# Designing a minibinder against a Helicobacter periplasmic protein

The target is a periplasmic protein from Helicobacter.

Target sequence: MRFLVVFLLIFGINLGAKNIEEGLKFLEIPNAKKEVLREAMIEFYKQRQNYHKNNEIVEYGILSEIAKNGYGSVNFVEYQRKLENIYQDYIHAKITFYRSIGQILDEQEIVNLMEFIGED

Starting binder: MKLSPEEKKIGESIFEKLSSISSDKDFAEALNSLSEDEFALLIYNDLDDEDDEFLVRIMKAFLQP

Co-folded model of the target and the binder:
């Protein structure tokens, strides 16, 4: 029983990767849509990287200030405002990406995409 | 988009590297380590039209929490 379960997990991981490759054939996204989708993905990647960088800087700044100046000296209200702005920008970028997906892909293409993404 | 031979070679190298990664977590981490320019070279390396694999894997990485 244990060996069979371990074998199936390892084998299943390989089947999952192969499933993704086979799943790409079923999306049948026209090349013109793929080009527009690539452009949207590049823009979202840029915004995603900006989010990660900005968030890390602020969170490190909080910890650094606590370590250097003590908890009582930290302006947590101002750090909260900074994080809220960073999160708002990322949410806007994410919604913009979802809007782009909805304008590029038709409803069946989106269903097909959701189906393959959900195949963990 | 028109890529120079050097740019195509860079994109192909990144494509080969990411293609060899079987773990979705490791794939997403490798993807996130790319510069904006490297990502653009990767995404436009898919000029053969038949390799939709990276669109789905990248979309999966984008849509994870």
């Amino acid at each position: 029983m244990r060996f069979l379960v371990v074998f199936l997990l390892i084998f299943g991981i390989n089947l999952g990767a192969k499933n993704i490759e086979e799943g790409l054939k079923f999306l049948e996204i026209p090349n013109a849509k793929k080009e527009v989708l690539r452009e949207a993905m590049i823009e979202f990647y840029k915004q995603r990287q900006n989010y990660h960088k900005n968030n890390e800087i602020v969170e490190y700044g909080i910890l650094s200030e606590i370590a250097k100046n003590g908890y009582g000296s930290v302006n947590f209200v101002e750090y909260q405002r900074k994080l809220e702005n960073i999160y708002q920008d990322y949410i806007h970028a994410k919604i913009t990406f979802y809007r782009s997906i909805g304008q590029i892909l038709d409803e069946q293409e989106i269903v097909n995409l959701m189906e393959f993404i959900g195949e963990d | 988009m028109k890529l120079s031979p050097e740019e195509k070679k860079i994109g192909e190298s990144i494509f080969e590297k990411l293609s060899s990664i079987s773990s979705d977590k490791d794939f997403a981490e490798a993807l996130n380590s790319l510069s904006e320019d490297e990502f653009a070279l990767l995404i436009y390396n898919d000029l053969d039209d038949e390799d939709d694999e990276f669109l789905v894997r990248i979309m999966k990485a984008f849509l994870q929490p």

Every structure and outcome here is a computer prediction, and none has been confirmed by experiment.

## 1. Position 53

The starting binder is the first incumbent. The mutation is E to L at position 53, in its fourth helix, where the glutamate only grazes target L24.

The design underperforms in silico by a wide margin and is discarded. It cannot be placed reliably on the target. So faint a contact does not explain the result, though a partly exposed site may prefer a polar side chain.

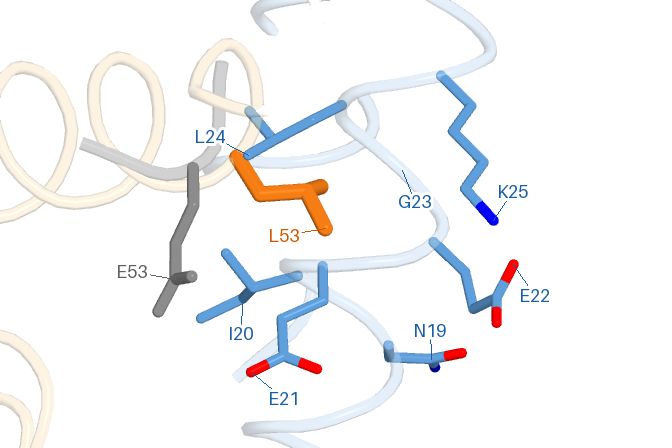
E to L at position 53, overlaid on the earlier pose near target G23, L24 and K25, with the old side chain gray, the new one orange and target residues blue. Dashes in these pictures mark polar contacts in a single prediction; some don't hold up in repeat predictions, and the text doesn't count them.

## 2. Positions 39, 40 and 49

This design combines F to E at position 39, A to G at position 40 and D to Q at position 49. In the binder's third helix, F39 rests against target I42 and Y45, and A40 brushes target I42. Binder D49, in a loop, has no lasting contact.

In silico, the combination badly underperforms the incumbent and is dropped. Its binding mode is uncertain. Putting a charge against a hydrophobic patch could be costly, as could a helix-weakening glycine, but the effects cannot be separated.

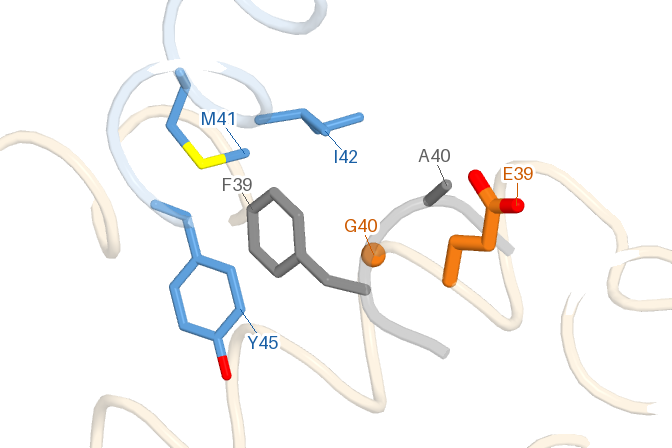
F to E at position 39 and A to G at position 40, with target M41, I42 and Y45.

## 3. Position 43

The mutation is I to M at position 43, in the third helix. The isoleucine lies against target R38, M41 and I42, and its backbone hydrogen-bonds to R38.

This design outperforms the incumbent in silico and replaces it. Binder M43 meets the same residues, without the hydrogen bond. Elsewhere, binder A40 settles against target I42, binder D51 forms a salt bridge with target R38, and the backbone of binder Q64 bonds to target R48. Methionine is longer and unbranched, so it probably adapts better to this surface and lets its neighbours settle.

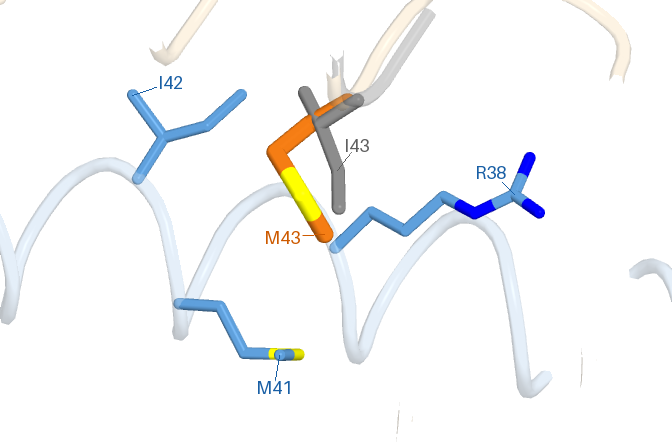
I to M at position 43, with target R38, M41 and I42.

## 4. Position 31

Next comes L to V at position 31, in the second helix. The leucine engages target Y45 through a backbone hydrogen bond.

The valine design underperforms in silico, so leucine stays. The bond survives and some new contacts appear, but binder A40, E53 and Q64 lose theirs with target I42, L24 and R48, respectively. Valine is smaller and less suited to helices, and may disturb the binder's own core.

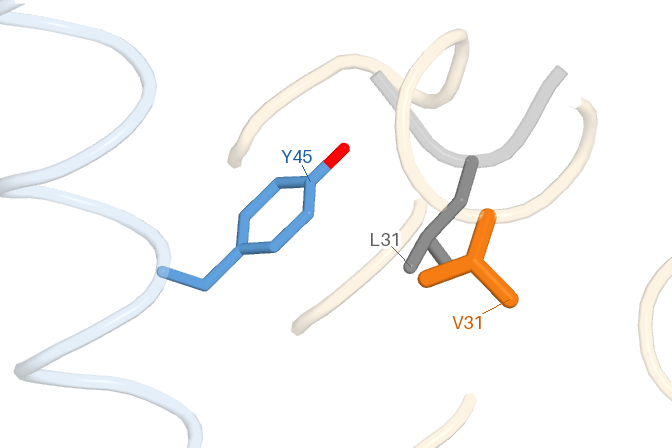
L to V at position 31, with target Y45.

## 5. Position 56

The mutation is V to T at position 56, in the fourth helix, where valine sits against target L27 and F116.

The two designs perform about equally in silico, and the incumbent is kept. Threonine preserves both contacts, reaches target F26 and hydrogen-bonds to the backbone of target L27, while other contacts come and go. It has nearly the shape of valine, and the new bond may just repay the cost of burying a hydroxyl.

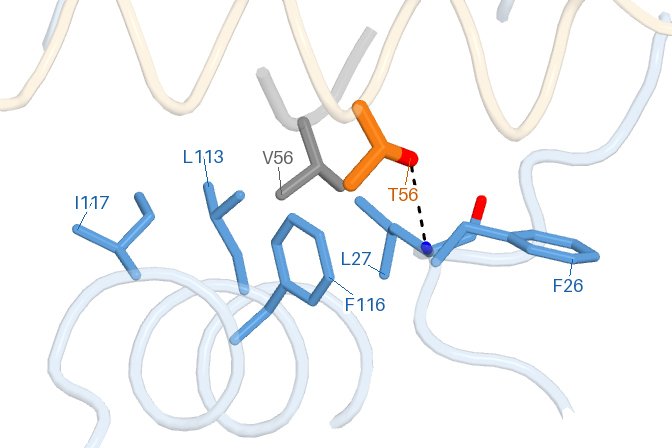
V to T at position 56, with target F26, L27 and F116.

## 6. Position 34

Here the mutation is L to F at position 34, in a binder loop. The leucine's backbone hydrogen-bonds to target Y45 and Q49.

In silico, the design is roughly level with the incumbent, which remains in place. Phenylalanine keeps the same bonds. Because they come from the main chain, exchanging one large hydrophobic side chain for another probably matters little.

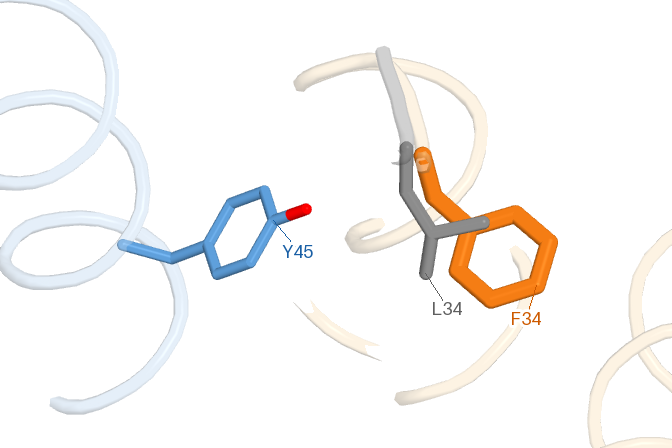
L to F at position 34, with target Y45.

## 7. Position 62

This design carries F to L at position 62, in the fourth helix. The ring contacts target M41, F44, Y45, R48 and F97, and the backbone hydrogen-bonds to R48.

Leucine outperforms phenylalanine in silico, making this the new incumbent. Binder L62 keeps target M41, F44, Y45 and the hydrogen bond, but no longer reaches F97. Binder L55 and M59 pick up target K34 and L37, and binder D52 bonds to the backbone of target I29. Losses include the salt bridge from binder D51. The smaller side chain may let the whole helix seat more comfortably, a reminder that a residue touching more neighbours need not fit better.

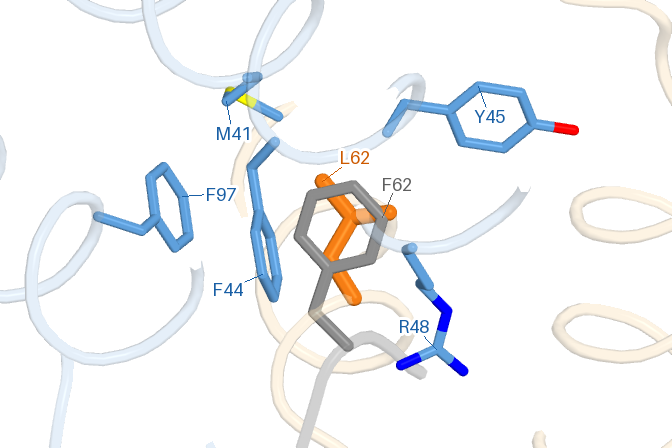
F to L at position 62, with target M41, F44, Y45, R48 and F97.

## 8. Positions 39, 47 and 61

The mutations are F to S at position 39, L to Q at position 47 and A to P at position 61. Binder F39 covers target I42 and Y45, loop residue L47 has no stable target partner, and A61 in the fourth helix skims target R48.

The design heavily underperforms in silico and is set aside. No dependable arrangement of the complex emerges. Serine removes an aromatic contact, glutamine may weaken the binder's internal packing, and proline tends to break helices. Any of these could be responsible.

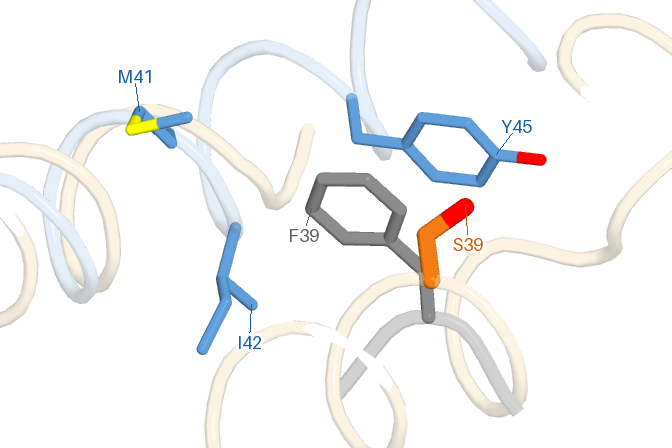
F to S at position 39, overlaid on the earlier pose with target M41, I42 and Y45.

## 9. Positions 53, 61 and 64

This design brings together E to T at position 53, A to V at position 61 and Q to S at position 64. In the incumbent, E53 lies against target F26 and F116, A61 is just within reach of target R48, and the backbone of Q64, in the tail, bonds to R48.

Together they outperform the incumbent in silico, and all are carried forward. Binder T53 hydrogen-bonds to the backbone of target K25. The backbone of binder V61 now bonds to target R48, while binder S64 makes only glancing contacts. Binder L62 regains target F97, and binder K60 loses a salt bridge with target D120. A short polar side chain plausibly suits the target loop's exposed backbone, but no single mutation can take the credit.

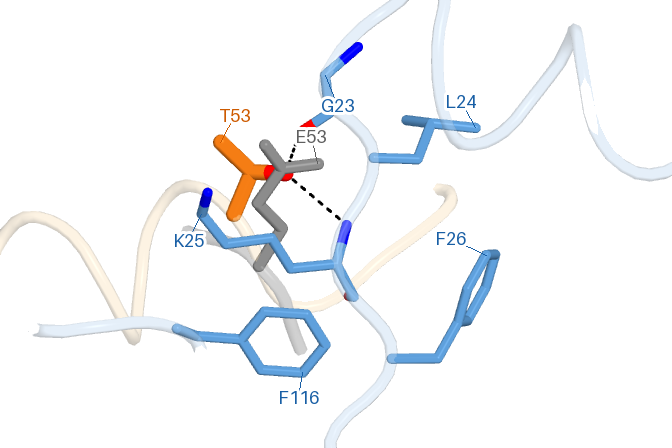
E to T at position 53, with target L24, K25, F26 and F116.

## 10. Position 47

The mutation is L to G at position 47, in the loop after the third helix. This leucine makes no consistent contact with the target.

In silico, the design underperforms severely and is not kept. The prediction cannot settle on a pose. Target contacts offer no explanation, but the leucine may brace the binder's fold, support that a flexible glycine would remove.

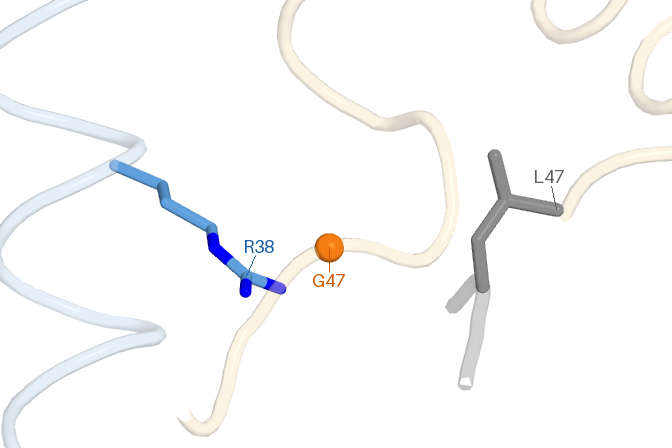
L to G at position 47, overlaid on the earlier pose with target R38.

## 11. Position 65

At the binder's C-terminus, the mutation is P to F at position 65. The proline lightly touches target R48 and K94.

The result is a design that greatly underperforms in silico, so proline stays. The modelled placement is unreliable, and the faint original contacts do not say why. A bulky, exposed ring on a less constrained tail may favor competing arrangements.

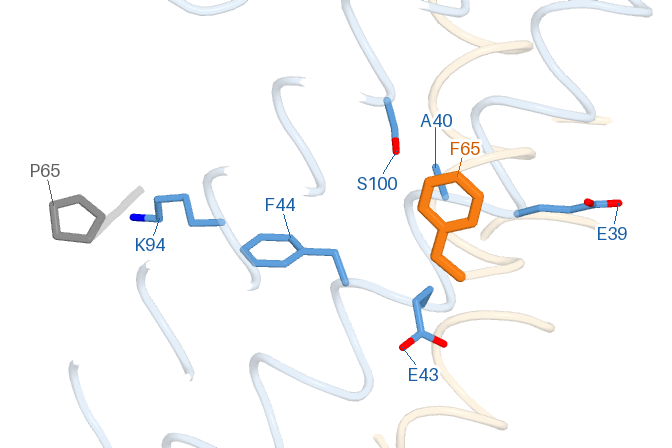
P to F at position 65, overlaid on the earlier pose near target E43, F44 and K94.

## 12. Position 60

Next is K to L at position 60, in the fourth helix, where lysine leans on target I117.

This design underperforms the incumbent by a large margin in silico and is rejected. Leucine still touches target I117, so the contacts do not explain the drop. Lysine may suit the edge of a hydrophobic patch, offering its carbon chain to the target and its charge to water.

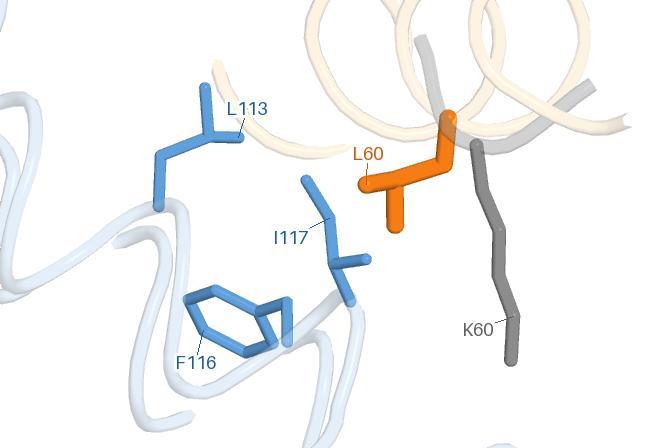
K to L at position 60, with target L113, F116 and I117.

## 13. Position 53

The mutation is T to Y at position 53. The threonine hydrogen-bonds to the backbone of target K25.

Tyrosine underperforms threonine in silico, leaving the incumbent unchanged. The hydrogen bond disappears, and binder Y53 and K60 both meet target F116. Tyrosine's hydroxyl is probably too far out to take over the bond, and the added packing does not appear to compensate.

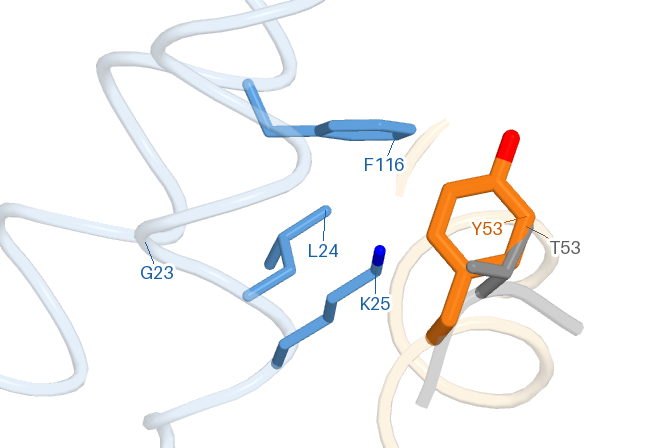
T to Y at position 53, with target L24, K25 and F116.

## 14. Positions 44, 50 and 59

The design combines Y to R at position 44, E to G at position 50 and M to L at position 59. Binder Y44, in the third helix, rests on target I42, and loop residue E50 grazes target F26. Binder M59, in the fourth helix, nestles among target M41, F97, I101 and L113.

In silico, it underperforms drastically and is abandoned. No trustworthy pose is found. Arginine brings charge to a hydrophobic contact, glycine loosens the loop, and branched leucine may not fit methionine's pocket. Their shares of the loss are unknown.

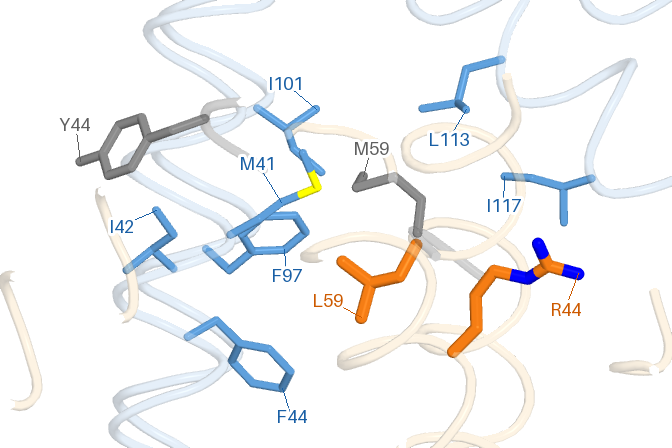
M to L at position 59 and Y to R at position 44, with target M41, I42, F97, I101 and L113.

## 15. Position 50

This mutation is E to V at position 50, the loop site that just brushes target F26.

The design underperforms in silico, and glutamate is retained. Valine finds no regular partner on the target. The contact change is too small to explain much, but an exposed loop may be better served by a charged residue.

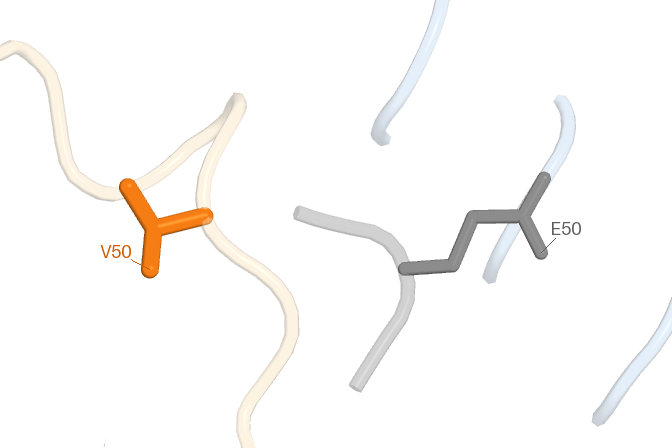
E to V at position 50, with the old binder overlaid on the new pose and no target residue close enough to draw.

## 16. Position 40

The mutation is A to K at position 40, in the third helix. The alanine sits against target I42.

Lysine underperforms alanine sharply in silico and is not adopted. The binder shifts on the target, and K40 has no persistent contact. The original arrangement probably leaves too little room for a long, charged side chain.

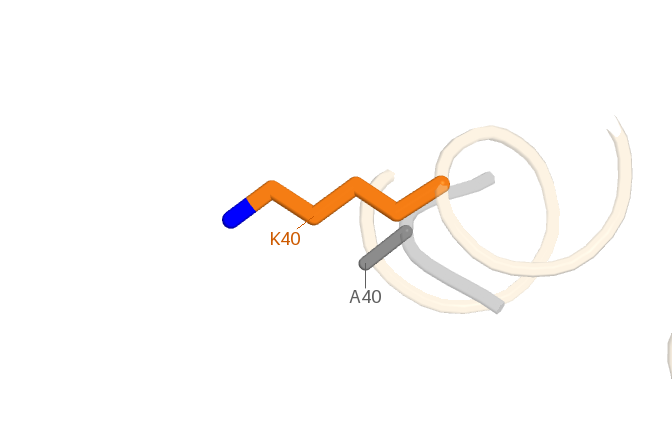
A to K at position 40, with the old binder overlaid on the new pose and no target residue close enough to draw.

## 17. Position 43

Here the mutation is M to V at position 43. In the incumbent, methionine lies across target R38 and I42.

The design underperforms in silico, so methionine stays. Valine touches both residues and restores the backbone hydrogen bond to target R38 seen with isoleucine. Both of these β-branched residues trail methionine despite that bond, suggesting that reach, flexibility or helix preference matters more here.

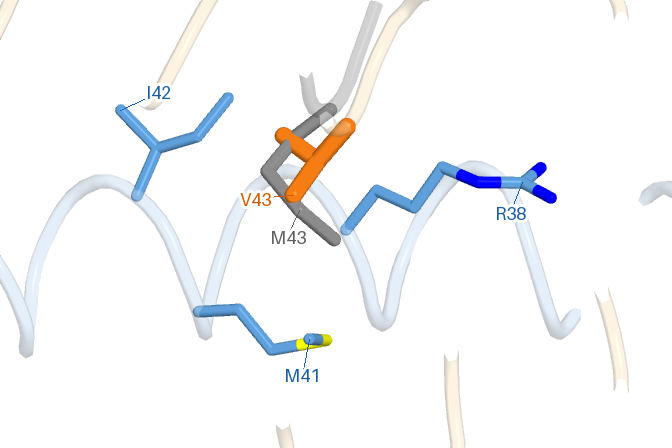
M to V at position 43, with target R38, M41 and I42.

## 18. Position 53

The mutation is T to I at position 53, replacing the residue that hydrogen-bonds to the backbone of target K25.

In silico, isoleucine underperforms and the incumbent stands. Binder I53 has no enduring target contact. Binder D52 and V56 pick up target F26, and V56 loses target L27. Isoleucine is β-branched like threonine but lacks its hydroxyl. Together with the leucine and tyrosine results, this suggests that the site prefers a polar residue to a bulky hydrophobic one.

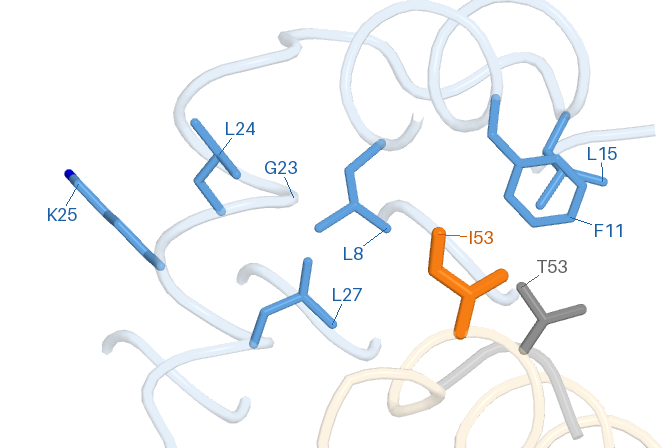
T to I at position 53, with target G23, L24, K25 and L27.

## What this target wants

The best design is design 9, which carries M43, T53, V61, L62 and S64. It far outperforms the starting binder in silico, and its interface is predicted with confidence.

Final binder: MKLSPEEKKIGESIFEKLSSISSDKDFAEALNSLSEDEFALLMYNDLDDEDDTFLVRIMKVLLSP

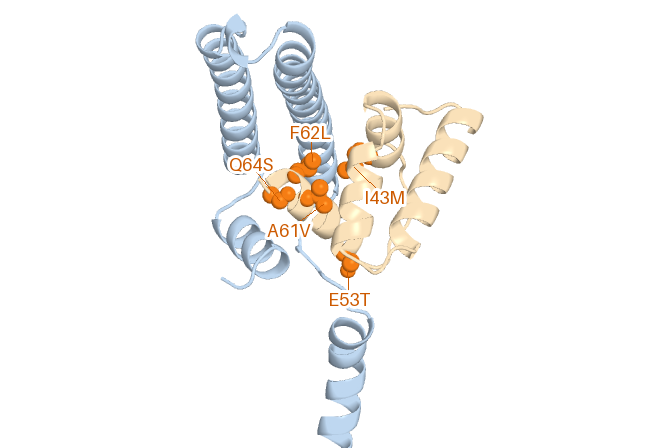
The final complex, with the target pale blue, the binder pale orange and side chains that differ from the start as orange spheres.

The predictions favor a hydrophobic face on the binder's fourth helix. Binder L55, I58, M59, L62 and L63 cover a target surface built from M41, F44, F97, Y98, I101 and L113. Leucine is preferred to phenylalanine at position 62. Position 56 accepts valine or threonine against target L27 and F116, while position 60 favors lysine over leucine beside target I117.

On the third helix, binder F39, A40, M43 and Y44 surround target I42. The predictions favor a small residue at position 40 and flexible methionine at position 43. Keeping the aromatics at positions 39 and 44, and methionine at position 59, is prudent, although these were changed only alongside other residues.

Polar contacts frame this core in the model. Binder T53 bonds to the backbone of target K25, and binder D52 bonds to the same loop and forms a salt bridge with target K34. The backbones of binder L31, N32, L34 and V61 engage target Y45, Q49 and R48, with leucine preferred to valine at position 31.

The predictions argue against hydrophobic replacements at binder positions 50, 53 and 60, a bulky ring at position 65, lysine at position 40 and β-branching at position 43. They also argue against glycine in place of binder L47, which seems to matter even without a steady hold on the target.